# Mutating a nanobody against holo-[acyl-carrier-protein] synthase

Target, holo-[acyl-carrier-protein] synthase: MITGIGLDVIETERIAEKIQKEQGFRELIFAPEEVDYCEPKTHKYEHYAARFAAKEAFFKALGTGWTTGTAFNEIIVLGDENGKPELKLTGQTAATLQYLSLDKVKISLSHLKNIAAAVVVIED

Starting nanobody, numbered sequentially along the chain: QVQLQESGGGLVQAGGSLRLSCTYSGQIFRNGFMGWFRQAPGKERETVATIYSSNGRTQYADAVKGRFTISRDNAKDTVYLEMNSLKPEDTAVYYCASFELTRDGNLSANWGQGTQVTVSS

Computed backbone of the complex, before any changes:
């Protein structure tokens, strides 16, 4: 049964500007694995923006926004063995959401040069 | 609001050591980080070291790597900066700051009042 759905759309340039300030935004939002994936890409800010949109869509699907037990950089958006985007939880965020049975997550991403979008579905 | 109070500054000889403390009151959010920053006379404020709330990851300015260590004690609501092998170039006002992600995706900062560190030759 679907217990939550979230959608987010974001401009790539807004993410690019926040990362380019070099004031901690990148490390706050993205796990080291995501940074390692995105930084060598020619259009890296499209990839960062898509991951940010997925995390925002996830919080919308939860219906509560950011909770005390969750952090953006503990929500990891990478490809599985076939390159299909998936959302994985780590650390205290994983523990909290597994306890609440909110850890069965499906995602889809899309982006253009200047916008990125993500949809997230949470199942029980 | 987070309130921050630095302590532990002072005068120290080159090559010496000093430990700064930053005691905080109020809630620290998991989507945030704390850090030490410094400003020498006539220069812009610069990052010294940061520690992230969720995963404890630390980052250091190149000028202090290997000499300075940032750490956090959640039981005492305190962030520390251990400064070893101090140089006259480390002379500055040192600030503690707390950063948190706002709902609009920006970073909001709370700053302490600063503590003077003076390294004599």
């Amino acid at each position: 049964m679907i217990t939550g759905i979230g959608l987010d759309v974001i401009e790539t340039e807004r993410i690019a500007e926040k990362i380019q300030k070099e004031q901690g935004f990148r490390e706050l939002i993205f796990a080291p694995e995501e940074v390692d994936y995105c930084e060598p890409k020619t259009h890296k800010y499209e990839h960062y923006a898509a991951r940010f949109a997925a995390k925002e869509a996830f919080f919308k699907a939860l219906g509560t926004g950011w909770t005390t037990g969750t952090a953006f950089n503990e929500i990891i958006v990478l490809g599985d063995e076939n390159g299909k985007p998936e959302l994985k939880l780590t650390g205290q965020t994983a523990a909290t959401l597994q306890y609440l049975s909110l850890d069965k997550v499906k995602i889809s991403l899309s982006h253009l040069k200047n916008i990125a979008a993500a949809v997230v579905v949470i199942e029980d | 609001q987070v309130q921050l109070q630095e302590s532990g500054g002072g005068l120290v000889q080159a090559g010496g050591s000093l430990r700064l403390s930053c005691t905080y009151s109020g809630q620290i959010f998991r989507n945030g980080f704390m850090g030490w920053f410094r400003q020498a006379p006539g220069k812009e404020r610069e990052t010294v070291a940061t520690i992230y709330s969720s995963n404890g990851r630390t980052q250091y300015a190149d000028a202090v790597k290997g000499r300075f260590t940032i750490s956090r004690d959640n039981a005492k609501d305190t962030v520390y900066l251990e400064m070893n092998s101090l140089k006259p170039e480390d002379t500055a006002v040192y600030y503690c700051a707390s950063f948190e992600l706002t709902r609009d995706g920006n970073l909001s900062a709370n700053w302490g009042q600063g503590t003077q560190v003076t390294v004599s030759s």

All structures and outcomes here are computed predictions, and none comes from an experiment.

## 1. What do N55->V and R57->S do?

The modelled interface deteriorates sharply, so the starting nanobody remains the template, the design to beat. In CDR2, N55 only grazes target N73, and R57 grazes target E27 and P32. The candidate has no reliable placement, a loss these faint contacts hardly explain.

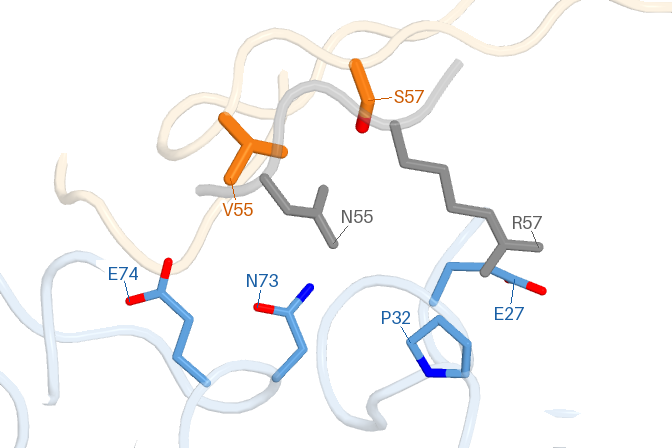
N55->V and R57->S near target E27, P32, N73 and E74, with old side chains gray, new ones orange and target residues blue. Only one of the repeated predictions is pictured each time, with dashes for its possible hydrogen bonds; the text counts only contacts that most of the models share.

## 2. How does G32->S fare?

It improves the modelled interface and enters the template. This CDR1 position only brushes target L28 before and after, but neighboring binder F33 now rests against L28. Serine is less flexible than glycine and may steady the loop.

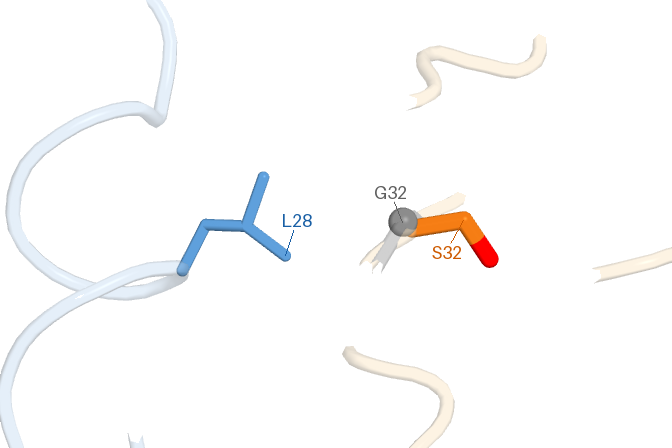
G32->S beside target L28.

## 3. What follows from R30->N and R103->D?

A steep deterioration of the modelled interface follows, leaving the binding position uncertain. In the template, CDR1's R30 lies along target T68, G69, T70 and Q92 and forms a salt bridge with E74, while CDR3's R103 skims target W66. Asparagine cannot supply that bridge, a plausible cause, though either mutation could be responsible.

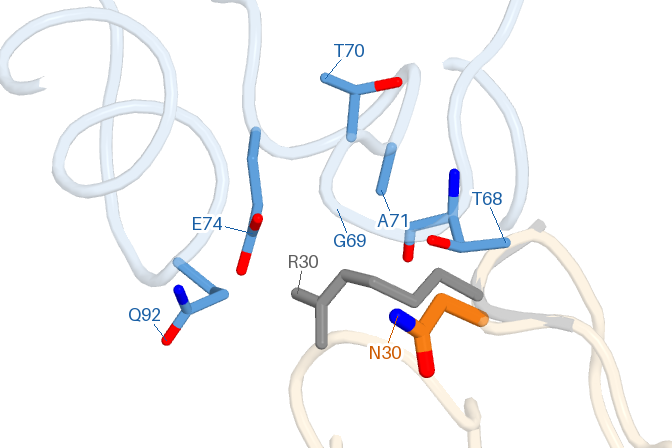
R30->N, overlaid on the earlier pose, near target T68, G69, T70, A71, E74 and Q92.

## 4. What happens with Y52->F?

The modelled interface deteriorates, and the template stands. The CDR2 ring still meets target E27 and L28, but without its hydroxyl it loses the hydrogen bond to the backbone of target G24. Binder F33 also slips off L28. With nothing gained in exchange, these losses probably account for the result.

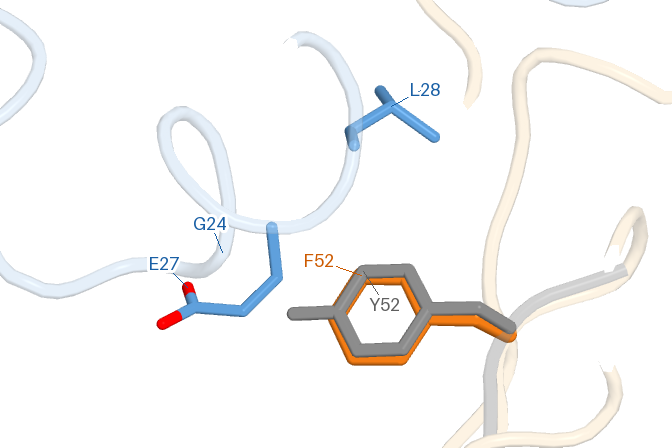
Y52->F with target G24, E27 and L28.

## 5. How do F33->A and G105->L compare with the template?

The modelled interface holds about level, and neither is kept. In CDR3, L105 retains glycine's backbone hydrogen bond to target K18 and adds contact with target R14, F25 and F52. In CDR1, alanine barely reaches target L28, where F33 covered both G24 and L28.

Elsewhere, binder R103 settles against target W66, binder L107 trades target F25 for Q23, and binder N31 and Y52 lose their links to target A71 and G24, respectively. Gains and losses may cancel.

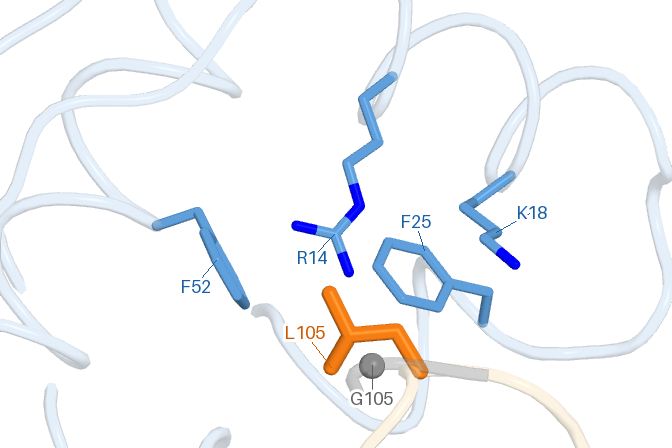
G105->L among target R14, K18, F25 and F52.

## 6. What comes of N31->G, S54->M and L101->R?

The modelled interface deteriorates severely, with no dependable pose. In the template, N31 hydrogen-bonds to the backbone of target F72, and S54 to target N73. CDR3's L101 sits among target L28, I29, W66 and F72. A charge probably suits that hydrophobic patch poorly, but the other mutations remove polar side chains and may share the blame.

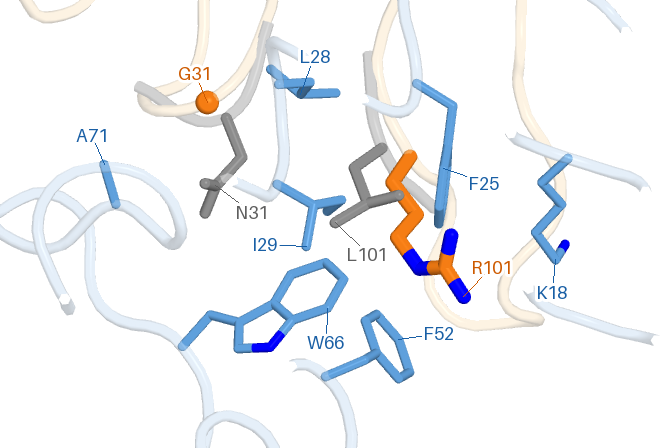
L101->R and N31->G, overlaid on the earlier pose, near target K18, F25, L28, I29, F52, W66 and A71.

## 7. What about L101->V with L107->Y?

This CDR3 pair makes the modelled interface deteriorate heavily, and no convincing complex emerges. Valine is hydrophobic but may be too short for the patch that L101 fills. Tyrosine might also crowd target F25, which binder L107 leans against.

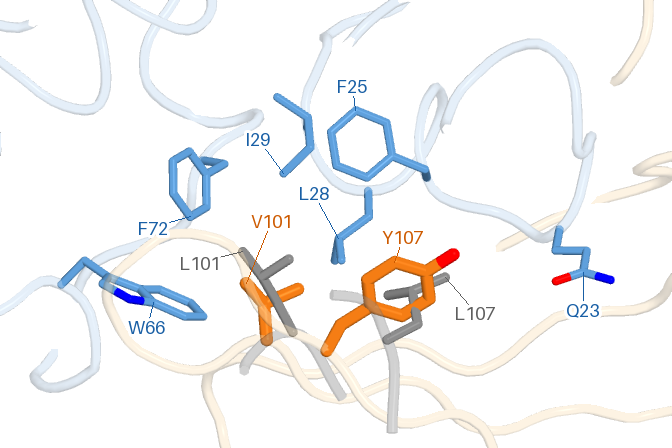
L101->V and L107->Y near target Q23, F25, L28, I29, W66 and F72.

## 8. And L101->V with D104->Y?

Again the modelled interface deteriorates greatly, and the placement is unresolved. CDR3's D104 has only light contact with target R14 and K18, though its negative charge may complement them. Suspicion falls on the valine shared with the previous candidate, but it is never tested alone.

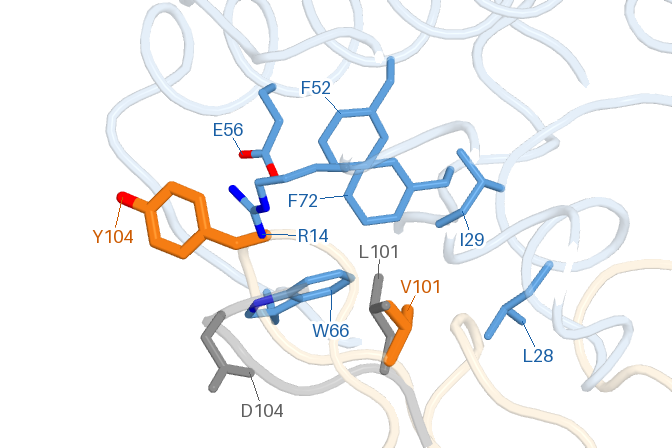
L101->V and D104->Y near target R14, L28, I29, F52, E56, W66 and F72.

## 9. Where do F33->N, S54->A and N55->K lead?

They lead to a major deterioration of the modelled interface, without a trustworthy pose. The candidate gives up F33's ring against target G24 and L28 and S54's hydroxyl near target N73, and puts a charge at position 55. Since F33->A was tolerated alongside G105->L, losing the ring may not be the whole explanation.

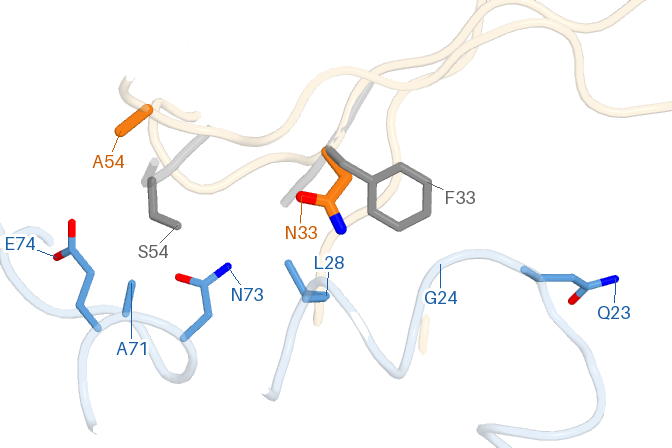
F33->N and S54->A, overlaid on the earlier pose, near target Q23, G24, L28, A71, N73 and E74.

## 10. What is the effect of R30->V and Y52->G?

The modelled interface deteriorates drastically, and the nanobody finds no clear seat. Valine cannot form R30's salt bridge to target E74, and glycine has no ring to lay against target E27 and L28. Either loss could matter.

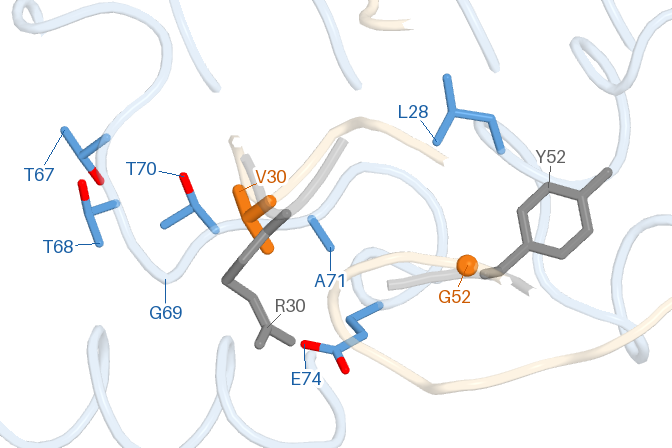
R30->V and Y52->G near target L28, T67, T68, G69, T70, A71 and E74.

## 11. What if Y52->F is combined with G105->L?

Together they improve the modelled interface, and both join the template. Binder L105 reaches target R14 and F52 while keeping the backbone bond to K18. Binder F52 loses tyrosine's hydrogen bond but lies against target G24, E27 and L28. Framework T47 gains a hydrogen bond to target Q23, and binder R103 meets target W66, while binder N31, F33 and L107 loosen from target A71, L28 and F25, respectively.

Because Y52->F alone was unfavorable, leucine makes the difference here, probably by covering nonpolar surface that glycine cannot reach.

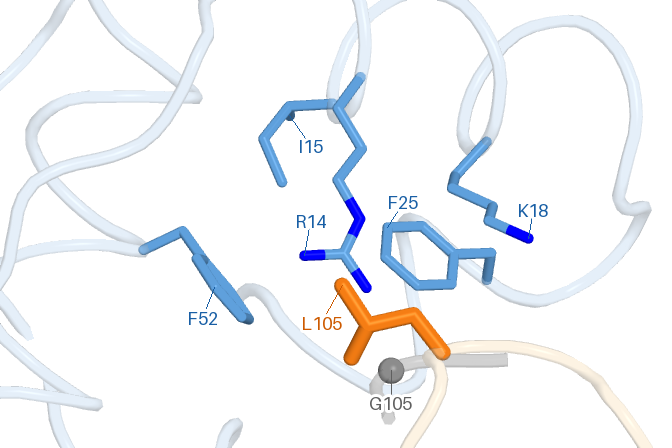
G105->L among target R14, I15, K18, F25 and F52.

## 12. Does R57->Y change anything?

The modelled interface is essentially unchanged, so arginine stays. Tyrosine preserves the contact with target P32 and adds one with E27, suggesting that this CDR2 position does not require a positive charge.

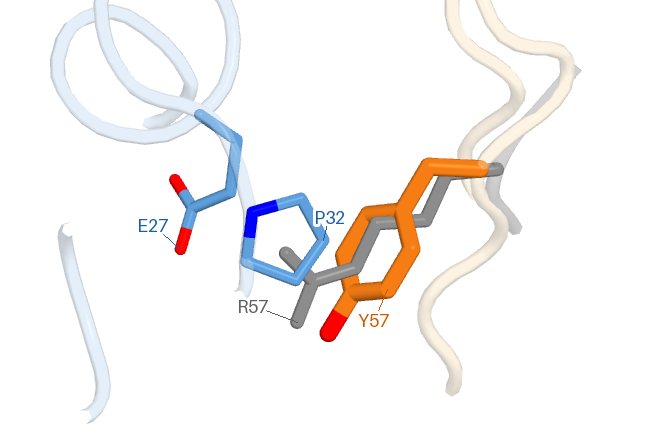
R57->Y beside target E27 and P32.

## 13. How do N31->V, N55->H and L107->I turn out?

The modelled interface deteriorates badly, with no credible binding position. Template N31 hydrogen-bonds to the backbone of target W66 and F72, which valine's side chain cannot do. That is the likeliest cause, though unproven, as binder N55 merely skirts target N73, and binder L107 skirts target E22, Q23, F25 and L28.

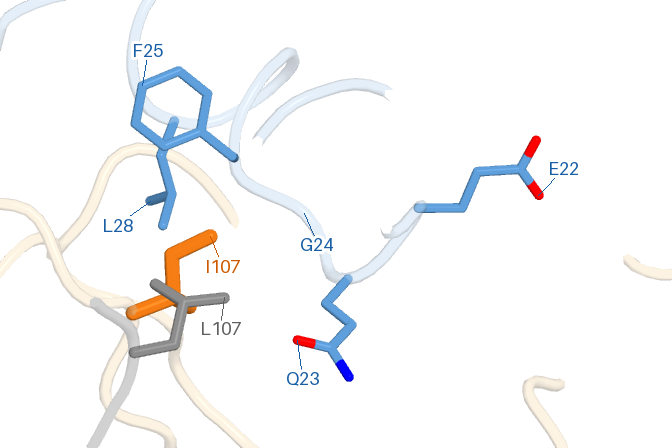
L107->I near target E22, Q23, G24, F25 and L28.

## 14. What do F29->S, S53->T and F99->K bring?

They bring an improvement in the modelled interface, and this candidate becomes the template. The positions lie in CDR1, CDR2 and CDR3, and none touches the target consistently before or after. Binder F33 regains target L28 as binder L101 leaves it. The loops may shift, but the contacts do not explain the gain or single out a mutation.

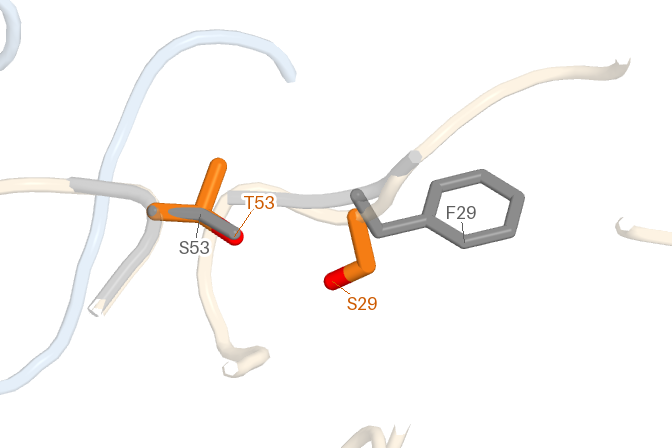
F29->S and S53->T, with no target residue close enough to draw.

## 15. What results from L101->F, T102->F and L105->K?

The modelled interface deteriorates markedly, and these CDR3 mutations are dropped. Binder F101 keeps target F25, I29 and F72 but exchanges W66 for F52. Position 102 loses its faint touch on target W66, and binder T47 eases away from target Q23. Binder K105 forfeits leucine's hold on target R14, K18 and F52, backbone bond included, perhaps because the positive R14 and K18 repel it.

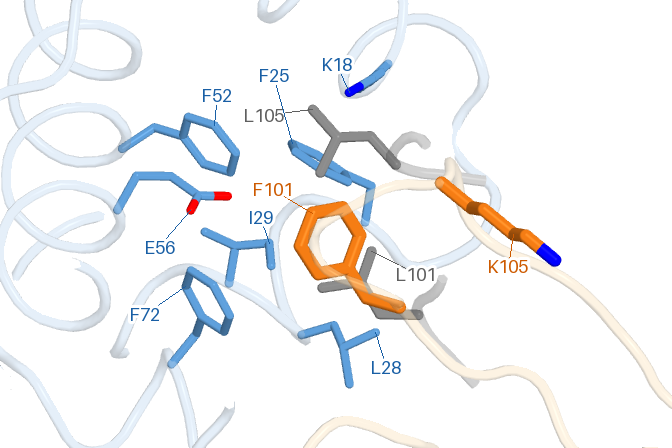
L101->F and L105->K near target K18, F25, L28, I29, F52, E56 and F72.

## 16. Does R103->K matter?

It leaves the modelled interface much as it was, and the template keeps arginine. Both residues lie against target W66, so either long, positive side chain seems to suit that aromatic ring.

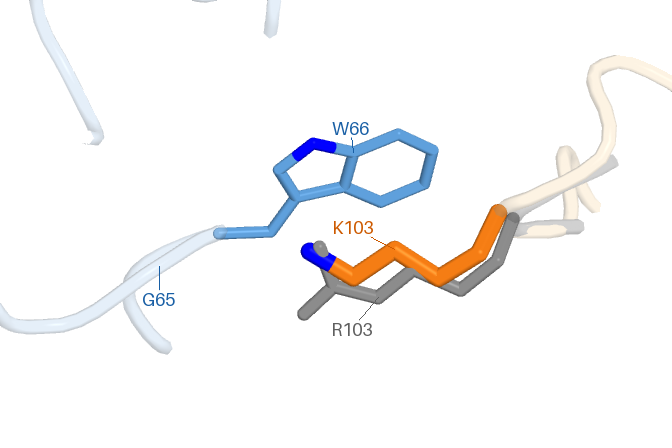
R103->K beside target G65 and W66.

## What does this target want from a binder?

The best design is candidate 14, carrying F29->S, G32->S, Y52->F, S53->T, F99->K and G105->L. Its modelled interface is confidently placed and greatly improved over the start.

Final nanobody: QVQLQESGGGLVQAGGSLRLSCTYSGQISRNSFMGWFRQAPGKERETVATIFTSNGRTQYADAVKGRFTISRDNAKDTVYLEMNSLKPEDTAVYYCASKELTRDLNLSANWGQGTQVTVSS

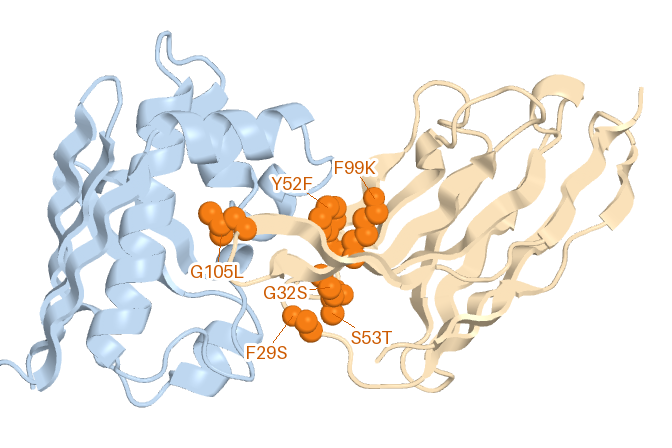
The final complex, with the target pale blue, the binder pale orange and side chains that differ from the start as orange spheres.

The predictions favor a hydrophobic center. Binder L101 fits target F25, I29, W66 and F72, binder L105 reaches target R14, K18 and F52, and binder rings at 33 and 52 cover target G24 and L28. Phenylalanine at 52 is favored only in the company of L105.

Around this center, they favor keeping the polar partners: binder R30 with target E74, N31 with the target's F72 backbone, S54 with target N73, T47 with target Q23, and the CDR3 stretch from 104 to 106 with target R14 and K18. Serine at 32 helps, apparently indirectly. Position 57 accepts arginine or tyrosine, and 103 arginine or lysine.

The predictions discourage replacing binder R30, N31, S54 or L101, stripping the ring from 52, or putting lysine at 105. These warnings all come from combined mutations, so the cost of each alone remains uncertain.